# Nanobody substitutions against an Aspergillus Apple domain-containing protein

Target, an Apple domain-containing protein from Aspergillus: MLFTTSLLHLAAIFCSLTLATASADCLSELTYNEFASFNGAPITFKYGLLNATACGQYCERVKGCQAWSYVEGGGECDLYSSPALSTTVIHQFAHGRCSDSPVEQN

Starting nanobody (VHH): QVQLQESGGGLVQAGGSLRLSCAASGSIDSLARMTWYRQAPGKQREWVATMYFGGIIVYASSVEGRFTLSRDNAKNTVYLQMNSLKPEDTAVYYCNLRQKGEEYWGQGTQVTVSS

In silico complex, binder last:
Amino acid sequence: MLFTTSLLHLAAIFCSLTLATASADCLSELTYNEFASFNGAPITFKYGLLNATACGQYCERVKGCQAWSYVEGGGECDLYSSPALSTTVIHQFAHGRCSDSPVEQN
Amino acid sequence: QVQLQESGGGLVQAGGSLRLSCAASGSIDSLARMTWYRQAPGKQREWVATMYFGGIIVYASSVEGRFTLSRDNAKNTVYLQMNSLKPEDTAVYYCNLRQKGEEYWGQGTQVTVSS
Repeated sequence: MLFTTSLLHLAAIFCSLTLATASADCLSELTYNEFASFNGAPITFKYGLLNATACGQYCERVKGCQAWSYVEGGGECDLYSSPALSTTVIHQFAHGRCSDSPVEQN
Repeated sequence: QVQLQESGGGLVQAGGSLRLSCAASGSIDSLARMTWYRQAPGKQREWVATMYFGGIIVYASSVEGRFTLSRDNAKNTVYLQMNSLKPEDTAVYYCNLRQKGEEYWGQGTQVTVSS
């Protein structure tokens, strides 16, 4: 009786850990010194992030985030649900996209 | 709280000009980000231009060279000067302001460009 209870608790912990490790990787395509344009408004945003890496990590934590943009100065991080339309060189910006597409990878 | 009031929309012939205004009911600080979006009937909302804090301005490729974004801090107003207008520019134009982690939208102003 005690051994069956232990197996159920282990299964619950394992399921929780696997869900946590399935988070998107939004840092592998981090690109500095580029402005990325997006067609729509961001799904959410945050100010005061220390660097572009923190912005990509924020995107990893937000459901539906597929791409992100970061601008120096105010530390603005914008999150998007779709890939960028185009990019251009501007030193104050960085951007990236998430690589967790279940169908395609870059 | 900030409230946004857009104005300056209307009917204009192709090749004409309009200036849109977005007046804020509070002060726009140096950390404010100001964006114009537009939405044509049956289409998704489209980004037009953004002014980031520190004066960086970026435009959508479809309007670059024709539209100019500017700000008058004394009047708490942001302007979109639209020159060489095309029928494809016909849309409702929305002003968006982000300040101190808050986001504000105007009600929209109609721009109609006839051929």

Residues are numbered sequentially along each chain, without an antibody numbering scheme. The target site includes strand residues F35, F45, Y47, V71 and F93, an acidic pair (E76 and D78), and loops at F38–P42, E72–G74 and I90–Q92. The nanobody meets it with all three CDRs and with framework residues such as Y37 and W47.

All structures and binding outcomes here come from computational prediction rather than measurement. Each variant is built on and compared with the current lead, initially the starting nanobody. Substitutions always refer to the binder.

## 1. R33V and M34E

In CDR1, R33 forms salt bridges with target E76 and D78, while M34 has no steady target contact. Together, R33V and M34E are predicted to benefit binding, and the variant becomes the current lead.

V33 only grazes E76, E34 makes no steady contact, and binder Y37 gains packing against target G40. Binder R98 already pairs with the same acids, so a second arginine may crowd the site. This variant cannot separate the two substitutions.

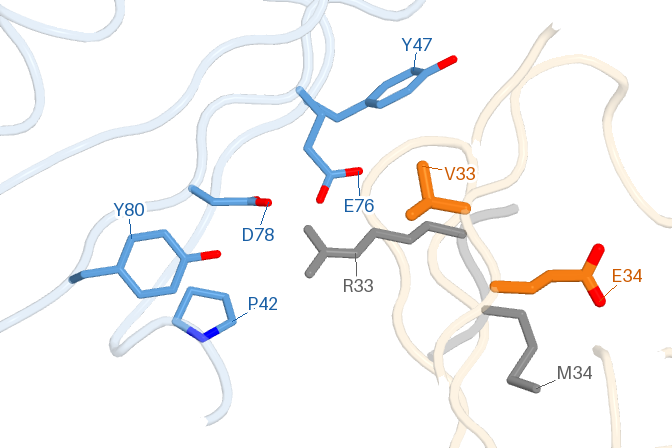
R33V and M34E with target P42, Y47, E76, D78 and Y80; close-ups show old side chains in gray, new ones in orange and target residues in blue. In every panel, a dashed line is a polar contact in that particular model; some don't hold up in repeat predictions, and the text doesn't count them.

## 2. I56F and V58L

In CDR2, I56 rests against target I90, Q92 and F93, and V58 against target F35. The computed verdict on I56F with V58L is greatly reduced binding, and neither is kept.

The variant has no reliable docked position. Both replacements are hydrophobic but larger, which suggests a patch with little spare room, although either could be responsible.

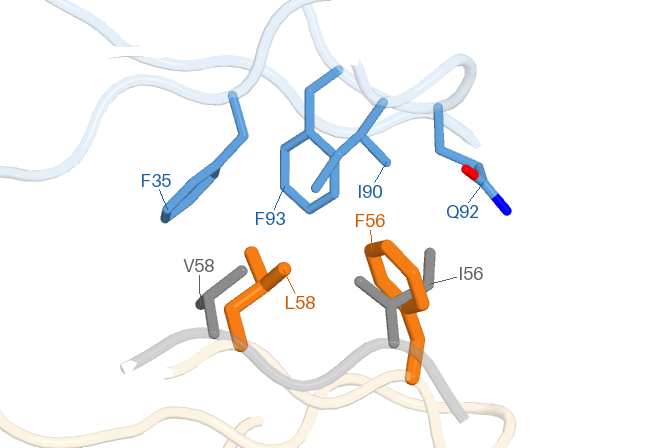
I56F and V58L with target F35, I90, Q92 and F93.

## 3. I56Y

I56Y alone replaces the branched side chain lying on target I90, Q92 and F93. The variant is predicted to be a far worse binder than the current lead, so I56 stays.

Y56 hydrogen-bonds to Q92 and packs against Q92 and F93, but loses I90. The new hydrogen bond apparently cannot make up for isoleucine's compact fit.

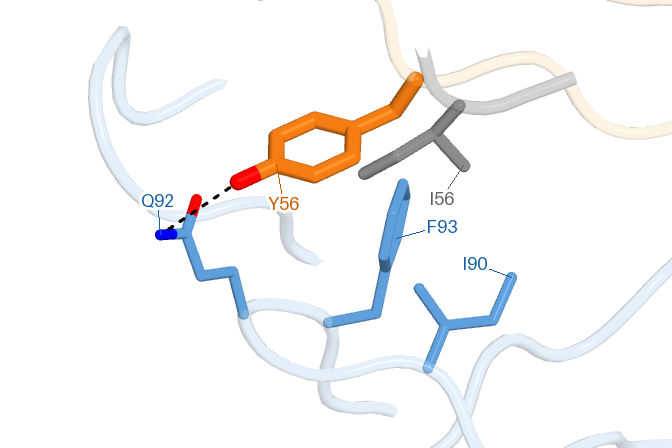
I56Y with target I90, Q92 and F93.

## 4. L31F

L31, in CDR1, lies against target G74. Changing it to phenylalanine is predicted to be detrimental to binding, and the lead is unchanged.

F31 still packs on G74 and finds no new partner. A glycine loop offers mostly backbone, which may suit leucine's shape better than a rigid ring.

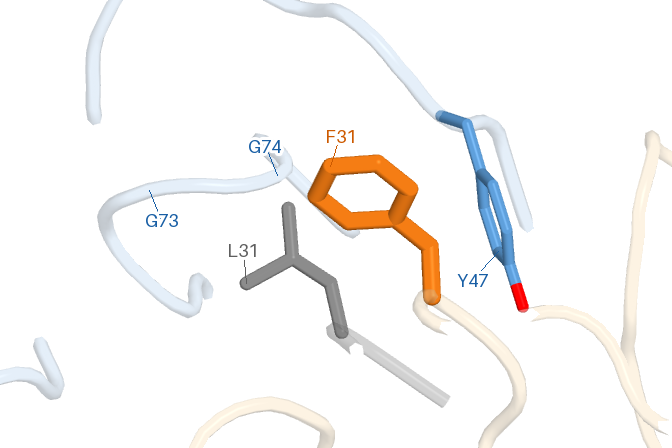
L31F with target Y47, G73 and G74.

## 5. R98K

In CDR3, R98 packs against target P42, F45 and E76 and forms salt bridges with E76 and D78. The prediction for R98K is improved binding, and this variant takes over as lead.

K98 gives up P42 but retains the other packing and the salt bridges. Its compact ammonium group may fit the acidic pair more easily than arginine's broad guanidinium.

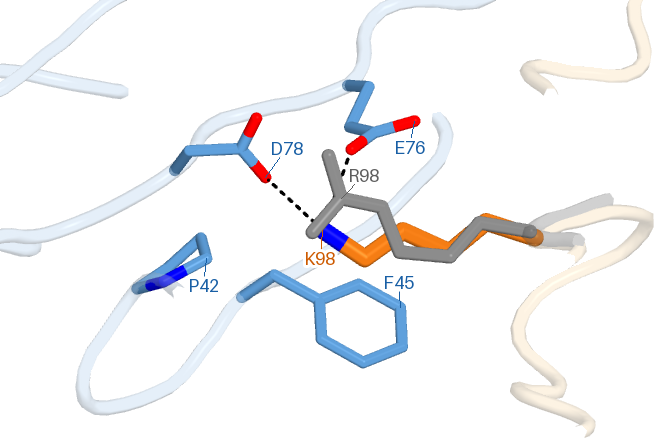
R98K with target P42, F45, E76 and D78.

## 6. K98Y and K100F

K98Y and K100F put aromatic rings in place of two CDR3 lysines. K98 pairs with target E76 and D78, whereas K100 only brushes target Y47. The variant is expected to bind much more weakly than the current lead and is discarded.

No dependable binding mode emerges. Leaving the acids without their positive partner is a plausible cause, but K100F may also contribute.

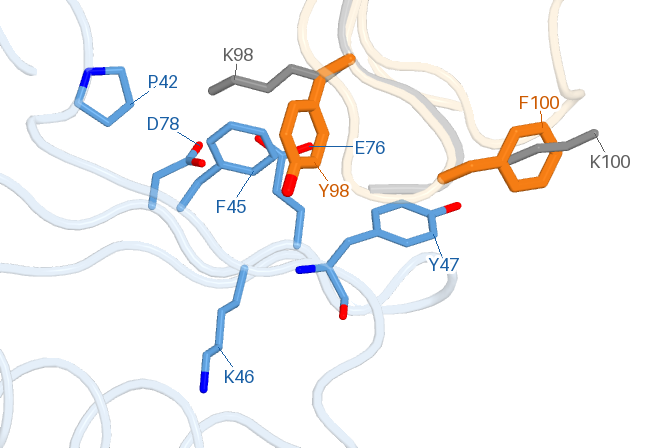
K98Y and K100F, laid onto the earlier design's pose, with target P42, F45, K46, Y47, E76 and D78.

## 7. F53D and V58A

In CDR2, F53 covers target V71, E72 and G73, and V58 contacts target F35. Combining F53D with V58A is predicted to be highly detrimental, so both original residues remain.

The complex cannot be modelled with confidence. Aspartate brings negative charge near E72, and alanine offers F35 less hydrophobic surface. Either change, or both, could explain the loss.

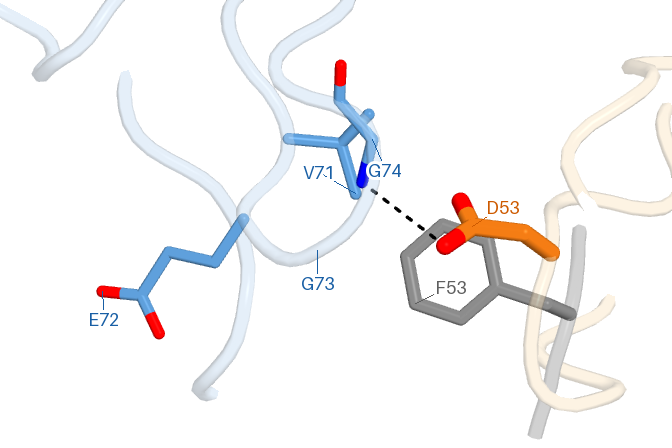
F53D with target V71, E72, G73 and G74.

## 8. E102W

E102, in CDR3, makes only marginal contact with target F45. The modelled result of E102W is stronger binding, and it is carried forward.

W102 is just as marginal against F45, so the contacts do not explain the gain. Removing a negative charge near an acidic site, or changing the loop's preferred shape, might help.

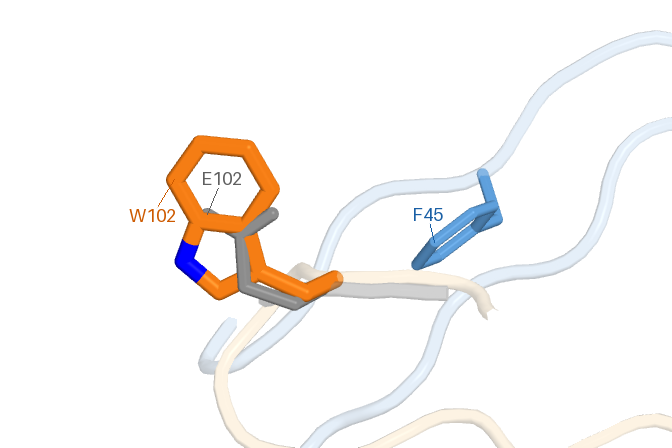
E102W with target F45.

## 9. Y52P

Y52, in CDR2, packs into the hydrophobic cluster of target F35, V71 and F93. The Y52P variant is predicted to be a far poorer binder than the current lead and is dropped.

Its placement on the target is uncertain. Proline removes the aromatic ring and constrains the backbone, so lost packing and a distorted CDR2 are both possible causes.

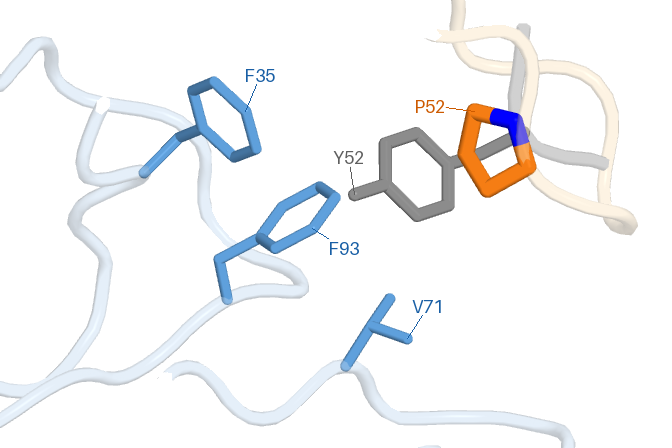
Y52P with target F35, V71 and F93.

## 10. K98S

K98S shortens the side chain that runs along target F45 and forms salt bridges with E76 and D78. It is predicted to harm binding severely, and K98 is retained.

No convincing pose is found. Serine has neither lysine's reach nor its charge. Along with the arginine and tyrosine variants, this suggests that position 98 needs a long, positive side chain.

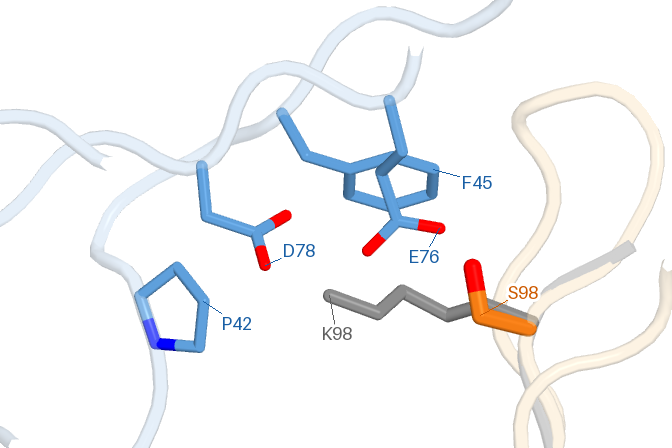
K98S, laid onto the earlier design's pose, with target P42, F45, E76 and D78.

## 11. L31M

In the current lead, L31 lightly touches target Y47, G73 and G74. The computed verdict on L31M is reduced binding, so leucine stays.

M31 packs against G73, so the contacts offer no clear reason for the decline. As with phenylalanine, another hydrophobic residue does not match leucine, perhaps because of its shape.

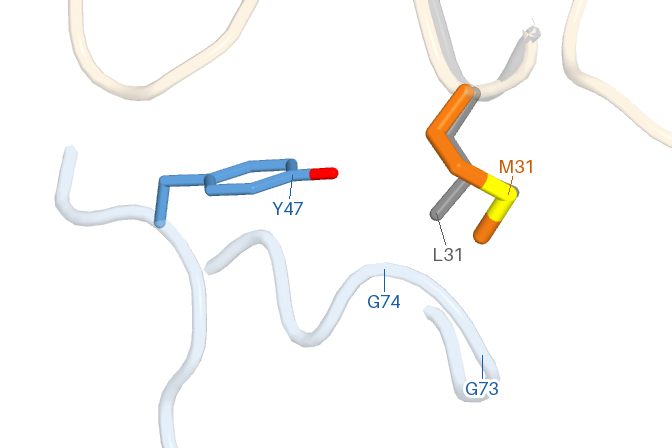
L31M with target Y47, G73 and G74.

## 12. V33R

V33R restores the starting arginine where valine just reaches target E76, leaving binder E34 in place. The variant is predicted to bind far worse than the current lead and is not adopted.

It no longer docks reliably. This reversal isolates position 33 and favors valine in the present background, possibly because arginine competes with binder K98 for the acidic pair. The contribution of M34E remains unknown.

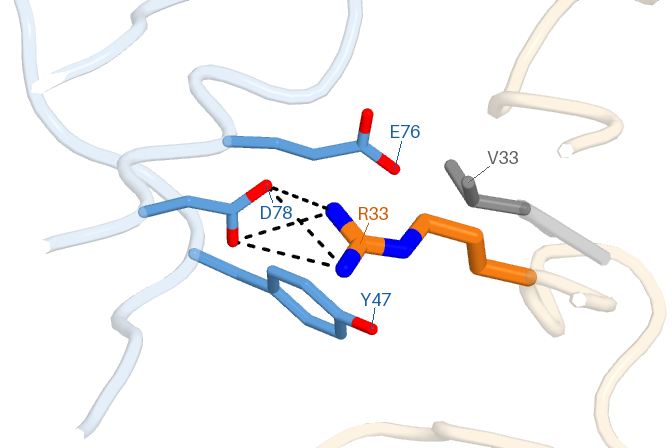
V33R with target Y47, E76 and D78.

## 13. K100Y

K100 sits at the edge of the interface, in slight contact with target Y47. K100Y is expected to be strongly detrimental to binding, and the lead stands.

Y100 engages Y47 no more closely, while binder V33 and F53 gain packing on target E76 and G74, respectively. These contacts do not account for the loss. Lysine may contribute through longer-range attraction to the acidic site or through the conformation of CDR3.

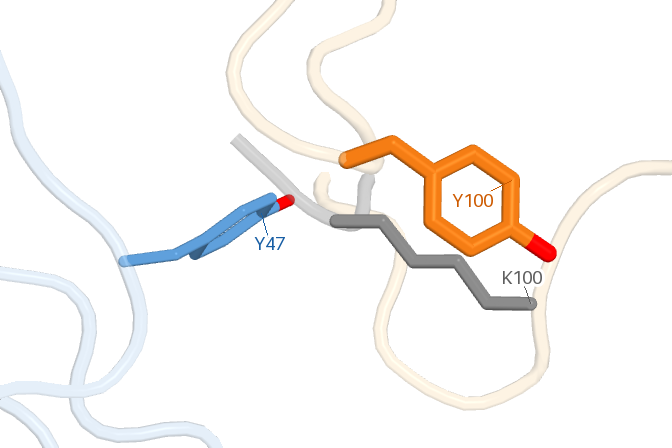
K100Y with target Y47.

## 14. F53H

F53 now packs against target E72 and G73. The prediction for F53H is improved binding, making this variant the current lead.

H53 hydrogen-bonds to the backbone of E72, and binder L31 gains packing on G73. Histidine keeps a flat ring while adding polar nitrogens, which probably suits the exposed backbone of this loop.

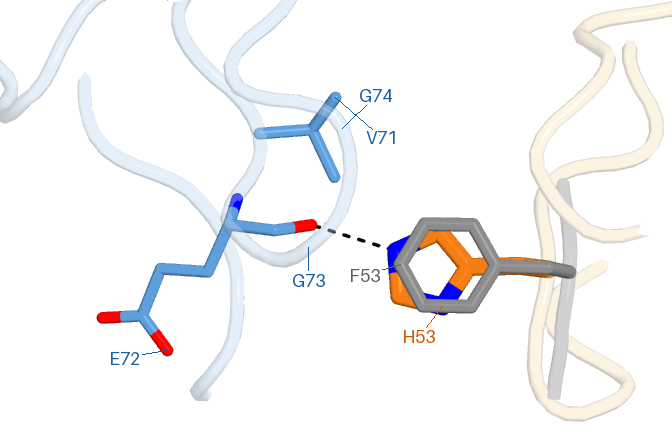
F53H with target V71, E72, G73 and G74.

## 15. I56Y

I56Y is tested again, now with H53, K98 and W102 present. Isoleucine still contacts target I90, Q92 and F93. The variant is predicted to be a much weaker binder than the current lead and is set aside.

This time its pose is unresolved. Every variant with an aromatic residue at position 56 fares poorly, consistent with limited space there.

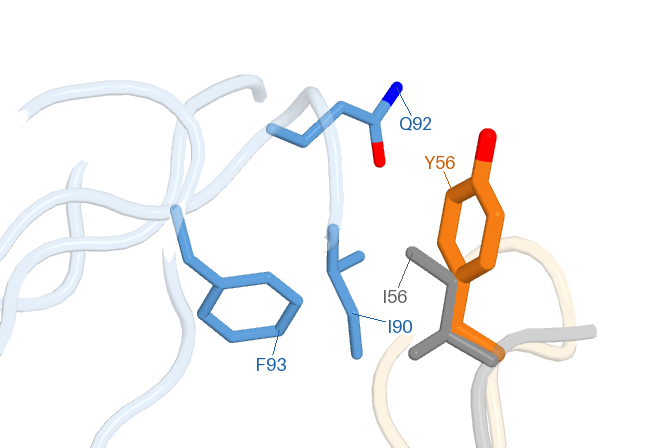
I56Y with target I90, Q92 and F93.

## 16. K98R

K98R returns arginine to the position that packs on target F45 and E76 and pairs with E76 and D78. It is predicted to weaken binding, so lysine is kept.

R98 preserves these interactions and regains P42. Lysine is thus preferred in both backgrounds despite missing P42, presumably because it fits the acidic pair better.

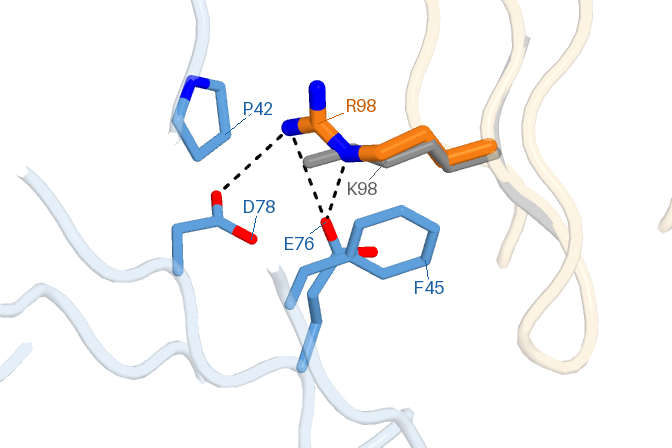
K98R with target P42, F45, E76 and D78.

## Final design and what the target favors

The best design overall is variant 14, carrying R33V, M34E, F53H, R98K and E102W. It is predicted to bind far better than the starting nanobody, with a confidently modelled interface.

Final sequence: QVQLQESGGGLVQAGGSLRLSCAASGSIDSLAVETWYRQAPGKQREWVATMYHGGIIVYASSVEGRFTLSRDNAKNTVYLQMNSLKPEDTAVYYCNLKQKGWEYWGQGTQVTVSS

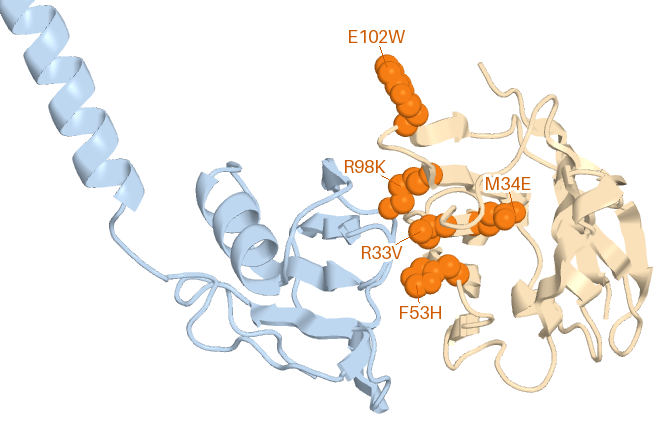
The final complex, with the target in pale blue, the binder in pale orange and side chains that differ from the start as orange spheres.

The predictions favor a hydrophobic CDR2 surface: aromatic Y52 against target F35, V71 and F93, compact I56 against I90, Q92 and F93, and V58 against F35, although position 58 is never varied alone. At the acidic pair, E76 and D78, they favor lysine at binder position 98 with a small valine at 33. The target's E72–G74 loop is best served by hydrogen-bonding H53 and by L31.

Binder W47 on target F35 and S37, Y37 on G40 and A41, W105 on A41, and E103 on F45 complete the interface but are untested. At the periphery, K100 and W102 are preferred for reasons the contacts leave open.

The predictions argue against aromatic residues at 56, proline at 52, arginine at 33, phenylalanine or methionine at 31, tyrosine at 100, and loss of the positive charge at 98. An added hydrogen bond or salt bridge appears to help only when the side chain also fits its surroundings.